An arginine on a loop of the target meets a binder glutamate, aspartate and tryptophan at one end of this binding site. The target is a HigA family addiction module antitoxin from Xanthocytophaga, and the binder is a helical minibinder of 89 residues. All structures and outcomes here come from prediction, and no affinity is measured.

Target sequence: MEKEHPMHPGILLKKQLQSANIKAKFVAEKIHVSNSQFGDILNGKRRITPKIALLLEKEFGYRAKEWVRLQADYELELERIEMVNGVNESTL

Starting binder: SDDELEDRAWELIRKVKIASIFVETADSLEDRREALRELREEYRSSRAELEEIIRELEDPELRREMERRLRDLERDLRRAERDFREASQ

Co-folded model of the target and the binder:
Amino acid sequence: MEKEHPMHPGILLKKQLQSANIKAKFVAEKIHVSNSQFGDILNGKRRITPKIALLLEKEFGYRAKEWVRLQADYELELERIEMVNGVNESTL
Amino acid sequence: SDDELEDRAWELIRKVKIASIFVETADSLEDRREALRELREEYRSSRAELEEIIRELEDPELRREMERRLRDLERDLRRAERDFREASQ
């Protein structure tokens, strides 16, 4: 992954599914989530939870602990940005 | 290193899982037969390399995990073969 800036892990998953010619609709069906919920994951609007990561691993071989780690890393970086912006927005 | 071996192992696992999906989603019995042939070839090749990886892994916990994953792939193949046999009747 690009180490210079964070990317929501759902965007990476989307790219990997596309390169494997696996339709997002089929994945949503196999892991028992709605097309809307899975679409939100792939567009970076919803977390990849540990439950989702384990289902992806079971059904498609996408290693669960890697996705959980990527999600946590993304959330930490997003929080750092919010903390810096909150300080900068202050009229201290 | 164990990290490089594990990365390769997961690549092989994904290849077999994806091949199994193509059997499951084939549009015709003829397409399914061809997909099953491809799954068998991928499984044999990947099993051989996974067994080599398992021998080379230093971490016993990781070795045991990869052994479980290899057994899972065998179960996927057996399921695909059973489903094809039933569809062919």

That arginine is target R63. The binder's first helix runs from it past target G61 and F60 to I22, F26 and K30, while its third helix reaches target E57.

What happens when the binder's first helix changes from R to N at position 14? Predicted affinity decreases sharply. Binder R14 lies against target G61 and Y62, whereas the asparagine candidate has no reliable placement on the target. The shorter side chain probably cannot reach across to this loop.

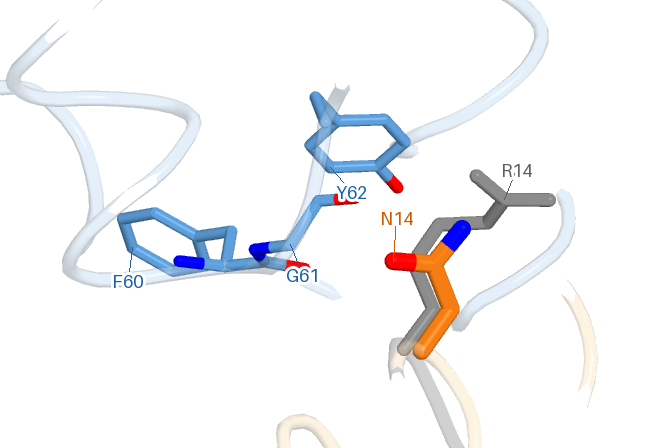
R to N at position 14, overlaid on the earlier pose, with the old side chain gray, the new one orange and target F60, G61 and Y62 blue. Only one of the repeated predictions is pictured each time, with dashes for its possible hydrogen bonds; a bond that most other predictions lack is treated as absent in the text.

How does I to L at position 21 compare with the start? The modelled interface improves, and this candidate becomes the running best. Isoleucine touches target F26 and F60; leucine keeps F60 and trades F26 for I22 and K30, while binder K17 gains contact with target E59. Both residues are hydrophobic and equal in size, so the gain likely comes from where the side chain branches.

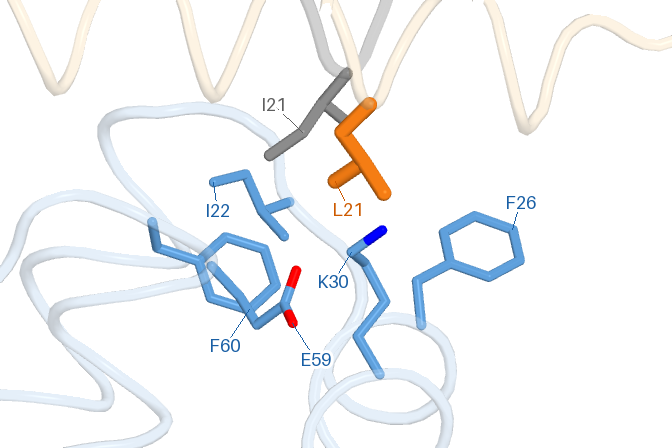
I to L at position 21, among target I22, F26, K30, E59 and F60.

With L21 carried forward, what does R to A at position 69 do? It is expected to hurt. From the third helix, binder R69 rests against target E57 and forms a salt bridge with it. Alanine has neither the reach nor the charge, and makes no lasting contact.

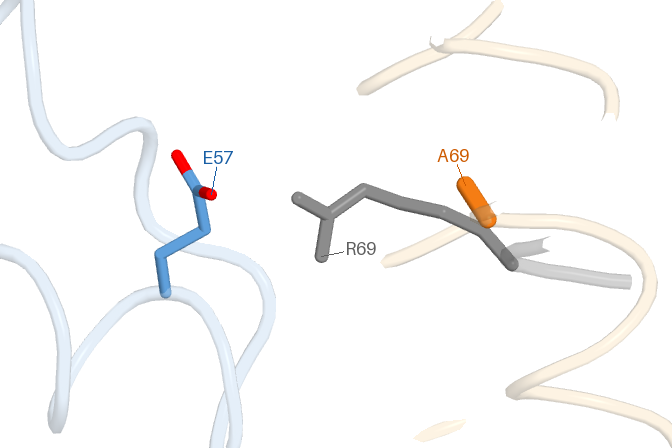
R to A at position 69, beside target E57.

What follows from E to D at position 6 together with E to L at position 24? The candidate is far inferior by the score. Binder D6 keeps the salt bridge to target R63 but no longer packs against it, and L24 gives up the bridge to target K30. Binder W10, K17 and R69 also lose some packing. Either edit could be responsible.

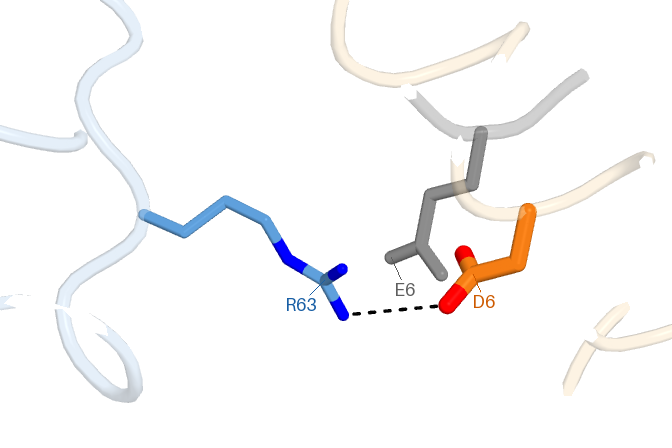
E to D at position 6, beside target R63.

How does the binder respond to K to E at position 17? The modelled interface deteriorates severely. Binder K17 hydrogen-bonds to the backbone of target K58 and lies along E59 and F60; with glutamate, no convincing complex emerges. Glutamate cannot donate that bond, and target E59 may repel it.

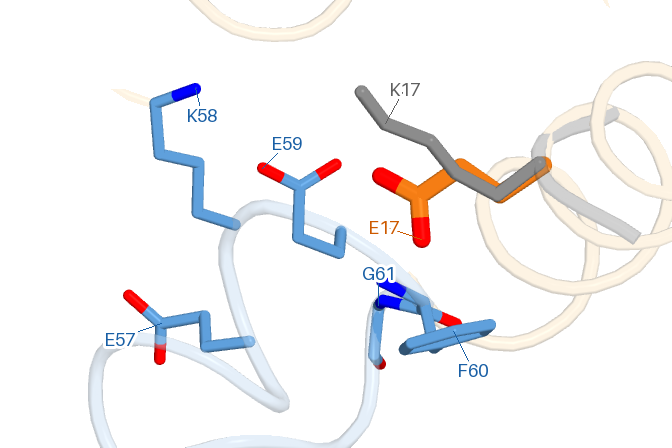
K to E at position 17, overlaid on the earlier pose, with target E57 through G61.

And K to R at position 17? Predicted affinity again decreases steeply. The positive charge remains, yet lysine's contacts give way to an uncertain pose. Charge alone therefore seems insufficient, and arginine's broad, flat tip may fit less well than lysine's small amine.

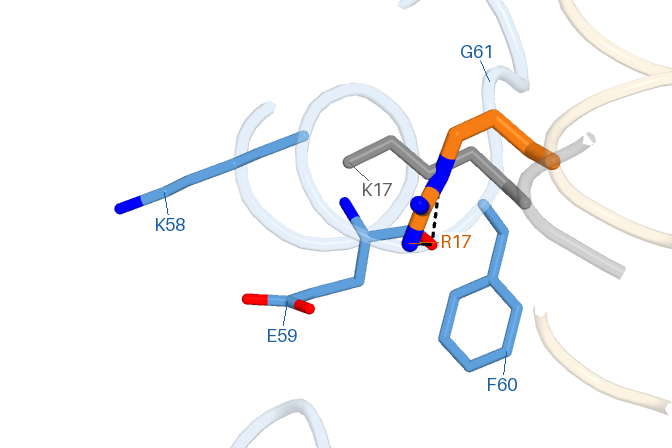
K to R at position 17, near target K58, E59, F60 and G61.

What comes of pairing I to L at position 18 with E to R at position 24? The pair is expected to hurt greatly. Binder L18 still touches target I22. R24 finds a salt bridge with target E59 but puts positive charge beside K30, the glutamate's former partner. Also lost are binder D7's bridge to target R63, R14's hydrogen bond to the target G61 backbone, and K17's contact with target E59. Repulsion is plausible, though the edits are not separated.

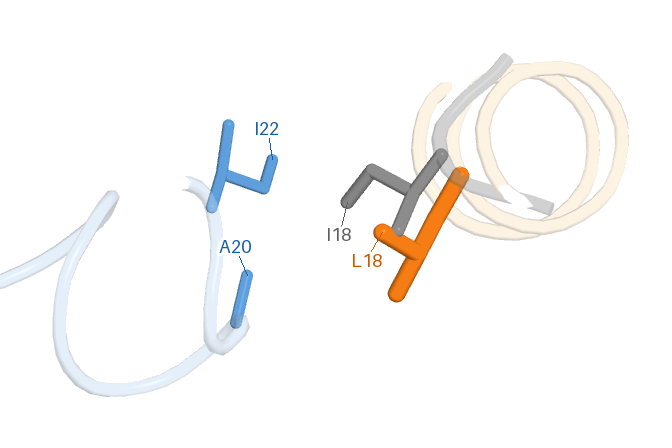
I to L at position 18, near target A20 and I22.

How does a candidate fare with K to V at position 17 and L to W at position 21? It is much inferior by the score. The original residues both meet target F60, and without them the binder cannot be placed with confidence. Valine lacks lysine's hydrogen-bonding tip and tryptophan may crowd leucine's spot, but their shares of the loss are unknown.

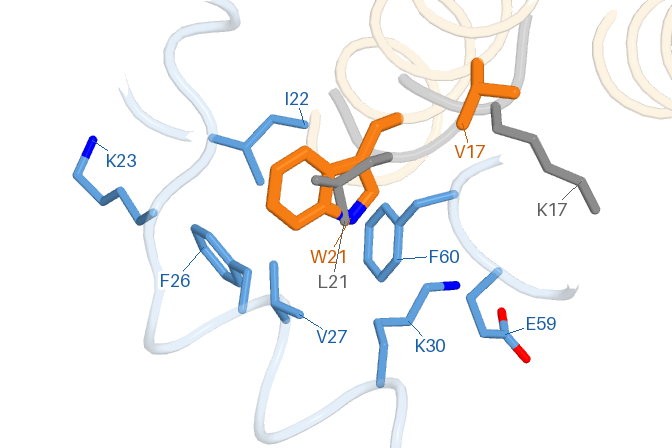
K to V at position 17 and L to W at position 21, with target residues including I22, F26, K30, E59 and F60.

What is the effect of W to D at position 10? The modelled interface deteriorates markedly. Binder W10 spreads its rings over target E57, G61 and R63, while the aspartate candidate finds no dependable pose. A small acid probably cannot cover that surface, and it brings like charge toward target E57.

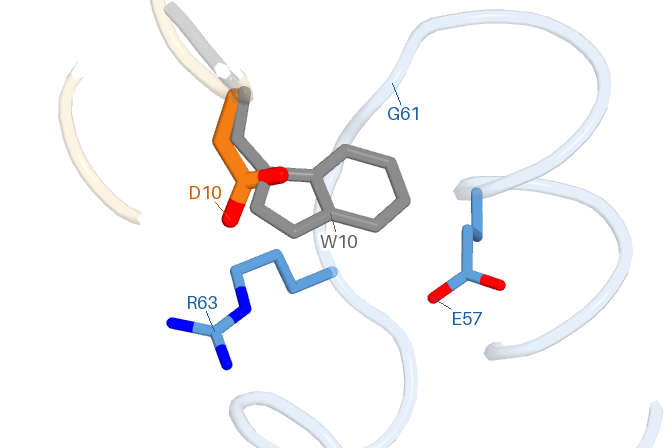
W to D at position 10, overlaid on the earlier pose, with target E57, G61 and R63.

What about I to M at position 18 with E to W at position 24? Predicted affinity decreases by a wide margin. Methionine preserves the contact with target I22, and tryptophan leans on target K30 without pairing with its charge. Binder R14 also loses its hydrogen bond to target G61. Packing may be a poor substitute for the salt bridge, although methionine could contribute to the loss.

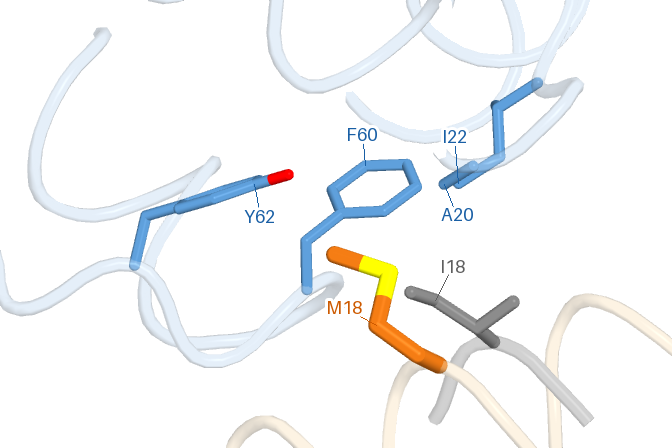
I to M at position 18, among target A20, I22, F60 and Y62.

Does D to L at position 72, on the third helix, change anything? It is expected to hurt. Neither aspartate nor leucine holds a steady contact with the target, so the contacts do not explain this result.

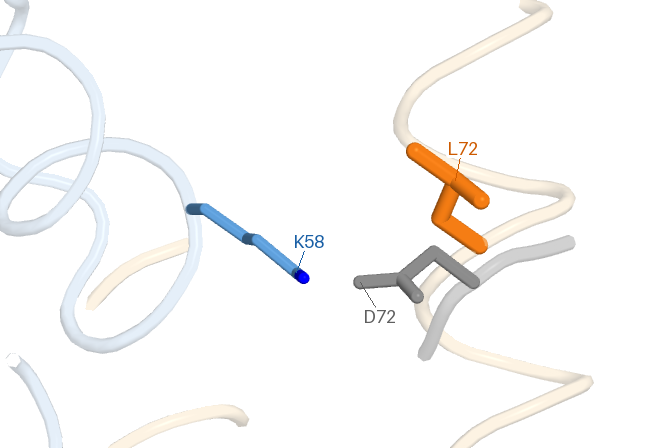
D to L at position 72, with target K58.

How does D to Y at position 72 compare with the running best? It too is inferior by the score, and tyrosine likewise makes no lasting contact. Both replacements remove a negative charge, so a longer-range electrostatic effect is possible but unproven.

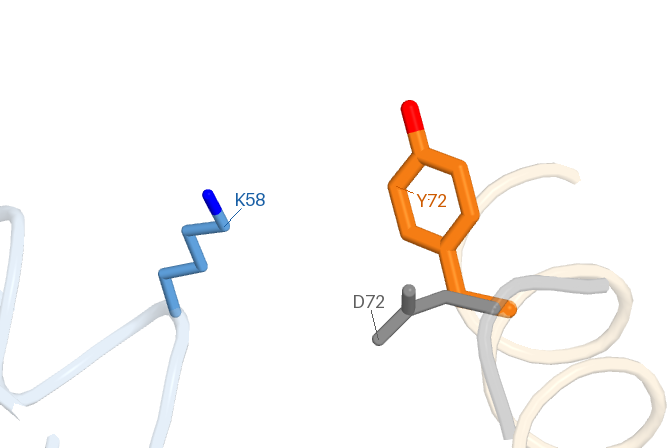
D to Y at position 72, with target K58.

What results from R to W at position 14 plus E to D at position 24? The modelled interface deteriorates greatly. The binder adopts a different pose, with W14 against target L13, Q16, L17, I22, V27 and F60 in place of arginine's hold on G61 and Y62. Binder D24 keeps its charge but loses target K30. Neither edit is isolated, yet broad hydrophobic contact evidently does not guarantee a better prediction.

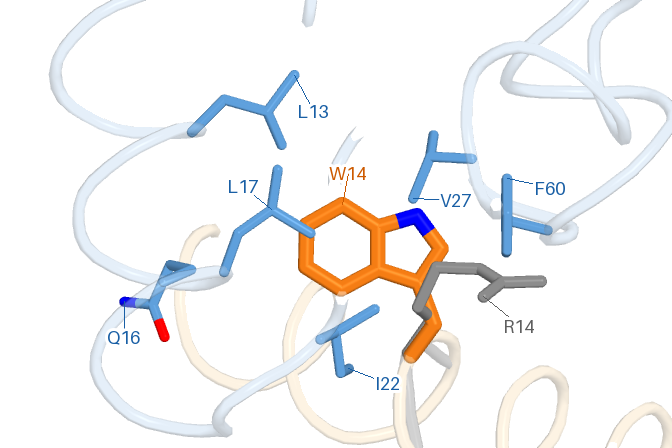
R to W at position 14, with the old binder overlaid on the new pose, near target L13, Q16, L17, I22, V27 and F60.

What happens with F to H at position 22 and T to Q at position 25? Predicted affinity increases, and both edits join L21 in the running best. Binder F22 only grazes target A20 and N21, whereas histidine hydrogen-bonds to the A20 backbone. Glutamine retains threonine's contact with target F26 and adds hydrogen bonds to the backbone of N21 and K23. Binder I18 also gains contact with target A20. This stretch of backbone appears to welcome polar partners, though the credit belongs to the pair.

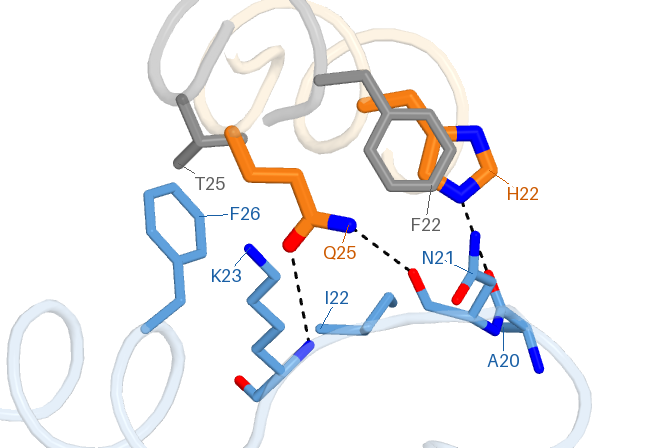
F to H at position 22 and T to Q at position 25, with target A20, N21, I22, K23 and F26.

On this new background, what do K to R at position 17 and I to N at position 18 achieve? The candidate is inferior by the score. Arginine moves the backbone hydrogen bond from target K58 to E59, forms a salt bridge with E59 and stays against F60. Asparagine keeps target I22 but loses A20, and its polar amide may suit that hydrophobic patch poorly. This pairing cannot assign the blame.

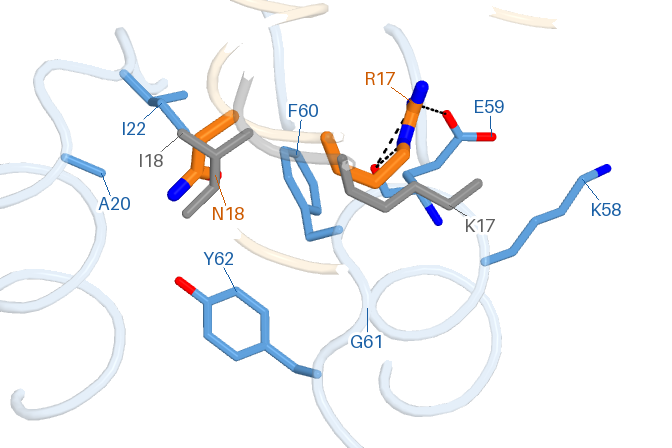
K to R at position 17 and I to N at position 18, with target A20, I22 and K58 through Y62.

How does I to F at position 18 fare? Predicted affinity is essentially unchanged, so the running best keeps isoleucine. Phenylalanine retains target A20 and I22 and reaches L17, F60 and Y62 as well, while binder H22 gains contact with target I22. There seems to be room for a ring, but the added contacts bring no clear benefit.

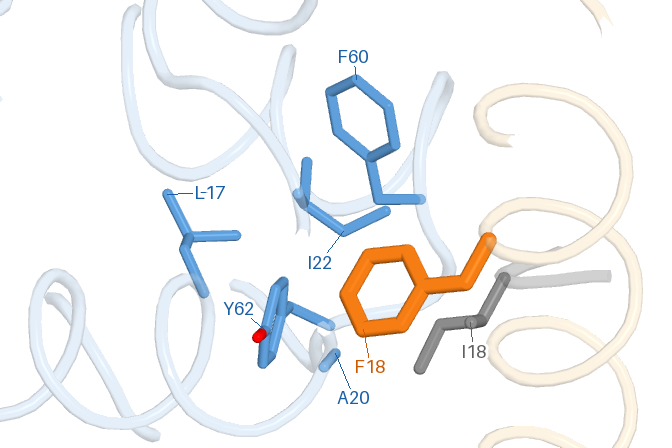
I to F at position 18, among target L17, A20, I22, F60 and Y62.

What does K to R at position 17 do alone, now that binder H22 and Q25 are present? It is expected to hurt, though less drastically than before. Arginine touches target F60 and bonds to the backbone of E59 instead of K58, and binder E6 loses its packing against target R63. Arginine thus causes a loss even without N18, which supports a preference for lysine's shape.

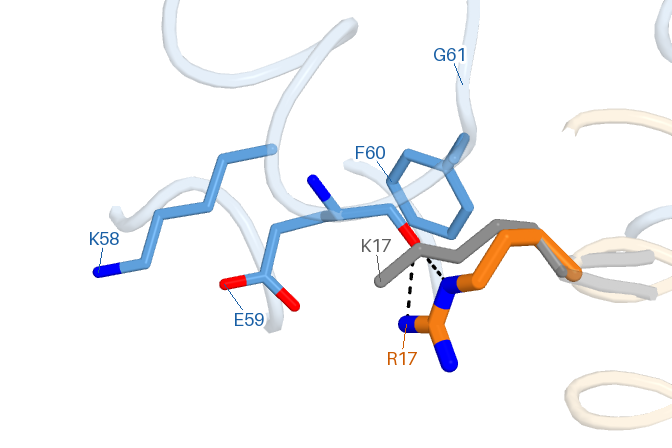
K to R at position 17, beside target K58, E59, F60 and G61.

What follows from W to Y at position 10? The candidate is superior by the score and becomes the running best. Tyrosine covers target E57, G61 and R63 just as tryptophan does, while binder L21 loses contact with target K30. Set against the aspartate result, this suggests that an aromatic face matters, but the contacts do not explain tyrosine's advantage.

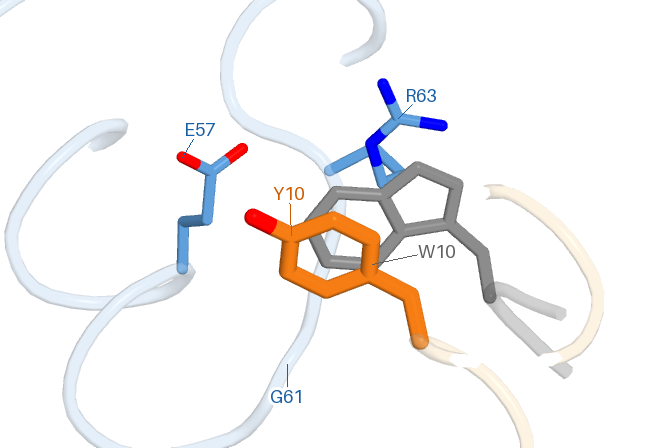
W to Y at position 10, with target E57, G61 and R63.

This candidate is the overall best, carrying Y10, L21, H22 and Q25. It is far superior to the start by the score, and its interface is predicted with confidence.

Final binder: SDDELEDRAYELIRKVKIASLHVEQADSLEDRREALRELREEYRSSRAELEEIIRELEDPELRREMERRLRDLERDLRRAERDFREASQ

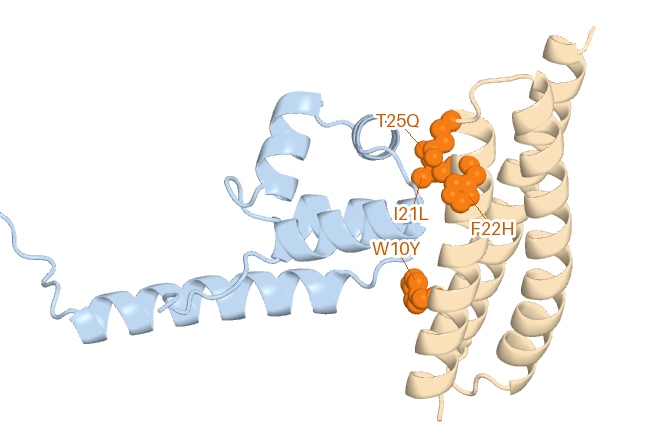
The final complex, with the target pale blue, the binder pale orange and side chains that differ from the start as orange spheres.

The predictions favor a first helix with an aromatic residue at position 10, preferably tyrosine, over target E57, G61 and R63, while binder E6 and D7 pair with R63. They favor arginine at 14 against target G61 and Y62, and lysine at 17 along target E59 and F60. Around target I22, they favor hydrophobic side chains: isoleucine or phenylalanine at 18, and leucine at 21. Histidine at 22 and glutamine at 25 together supply hydrogen bonds to the target backbone. Glutamate at 24 appears suited to target K30, although it is only ever replaced alongside another edit. On the third helix, the predictions favor keeping D72 and also R69, which in the final model bonds to the backbone of target E57 and K58.

The edits expected to hurt include shortening positions 10, 14 or 69 to the small residues tried, reversing the charge at 17, and treating arginine as interchangeable with lysine there. Added hydrophobic bulk brings no predicted gain in any candidate that tries it.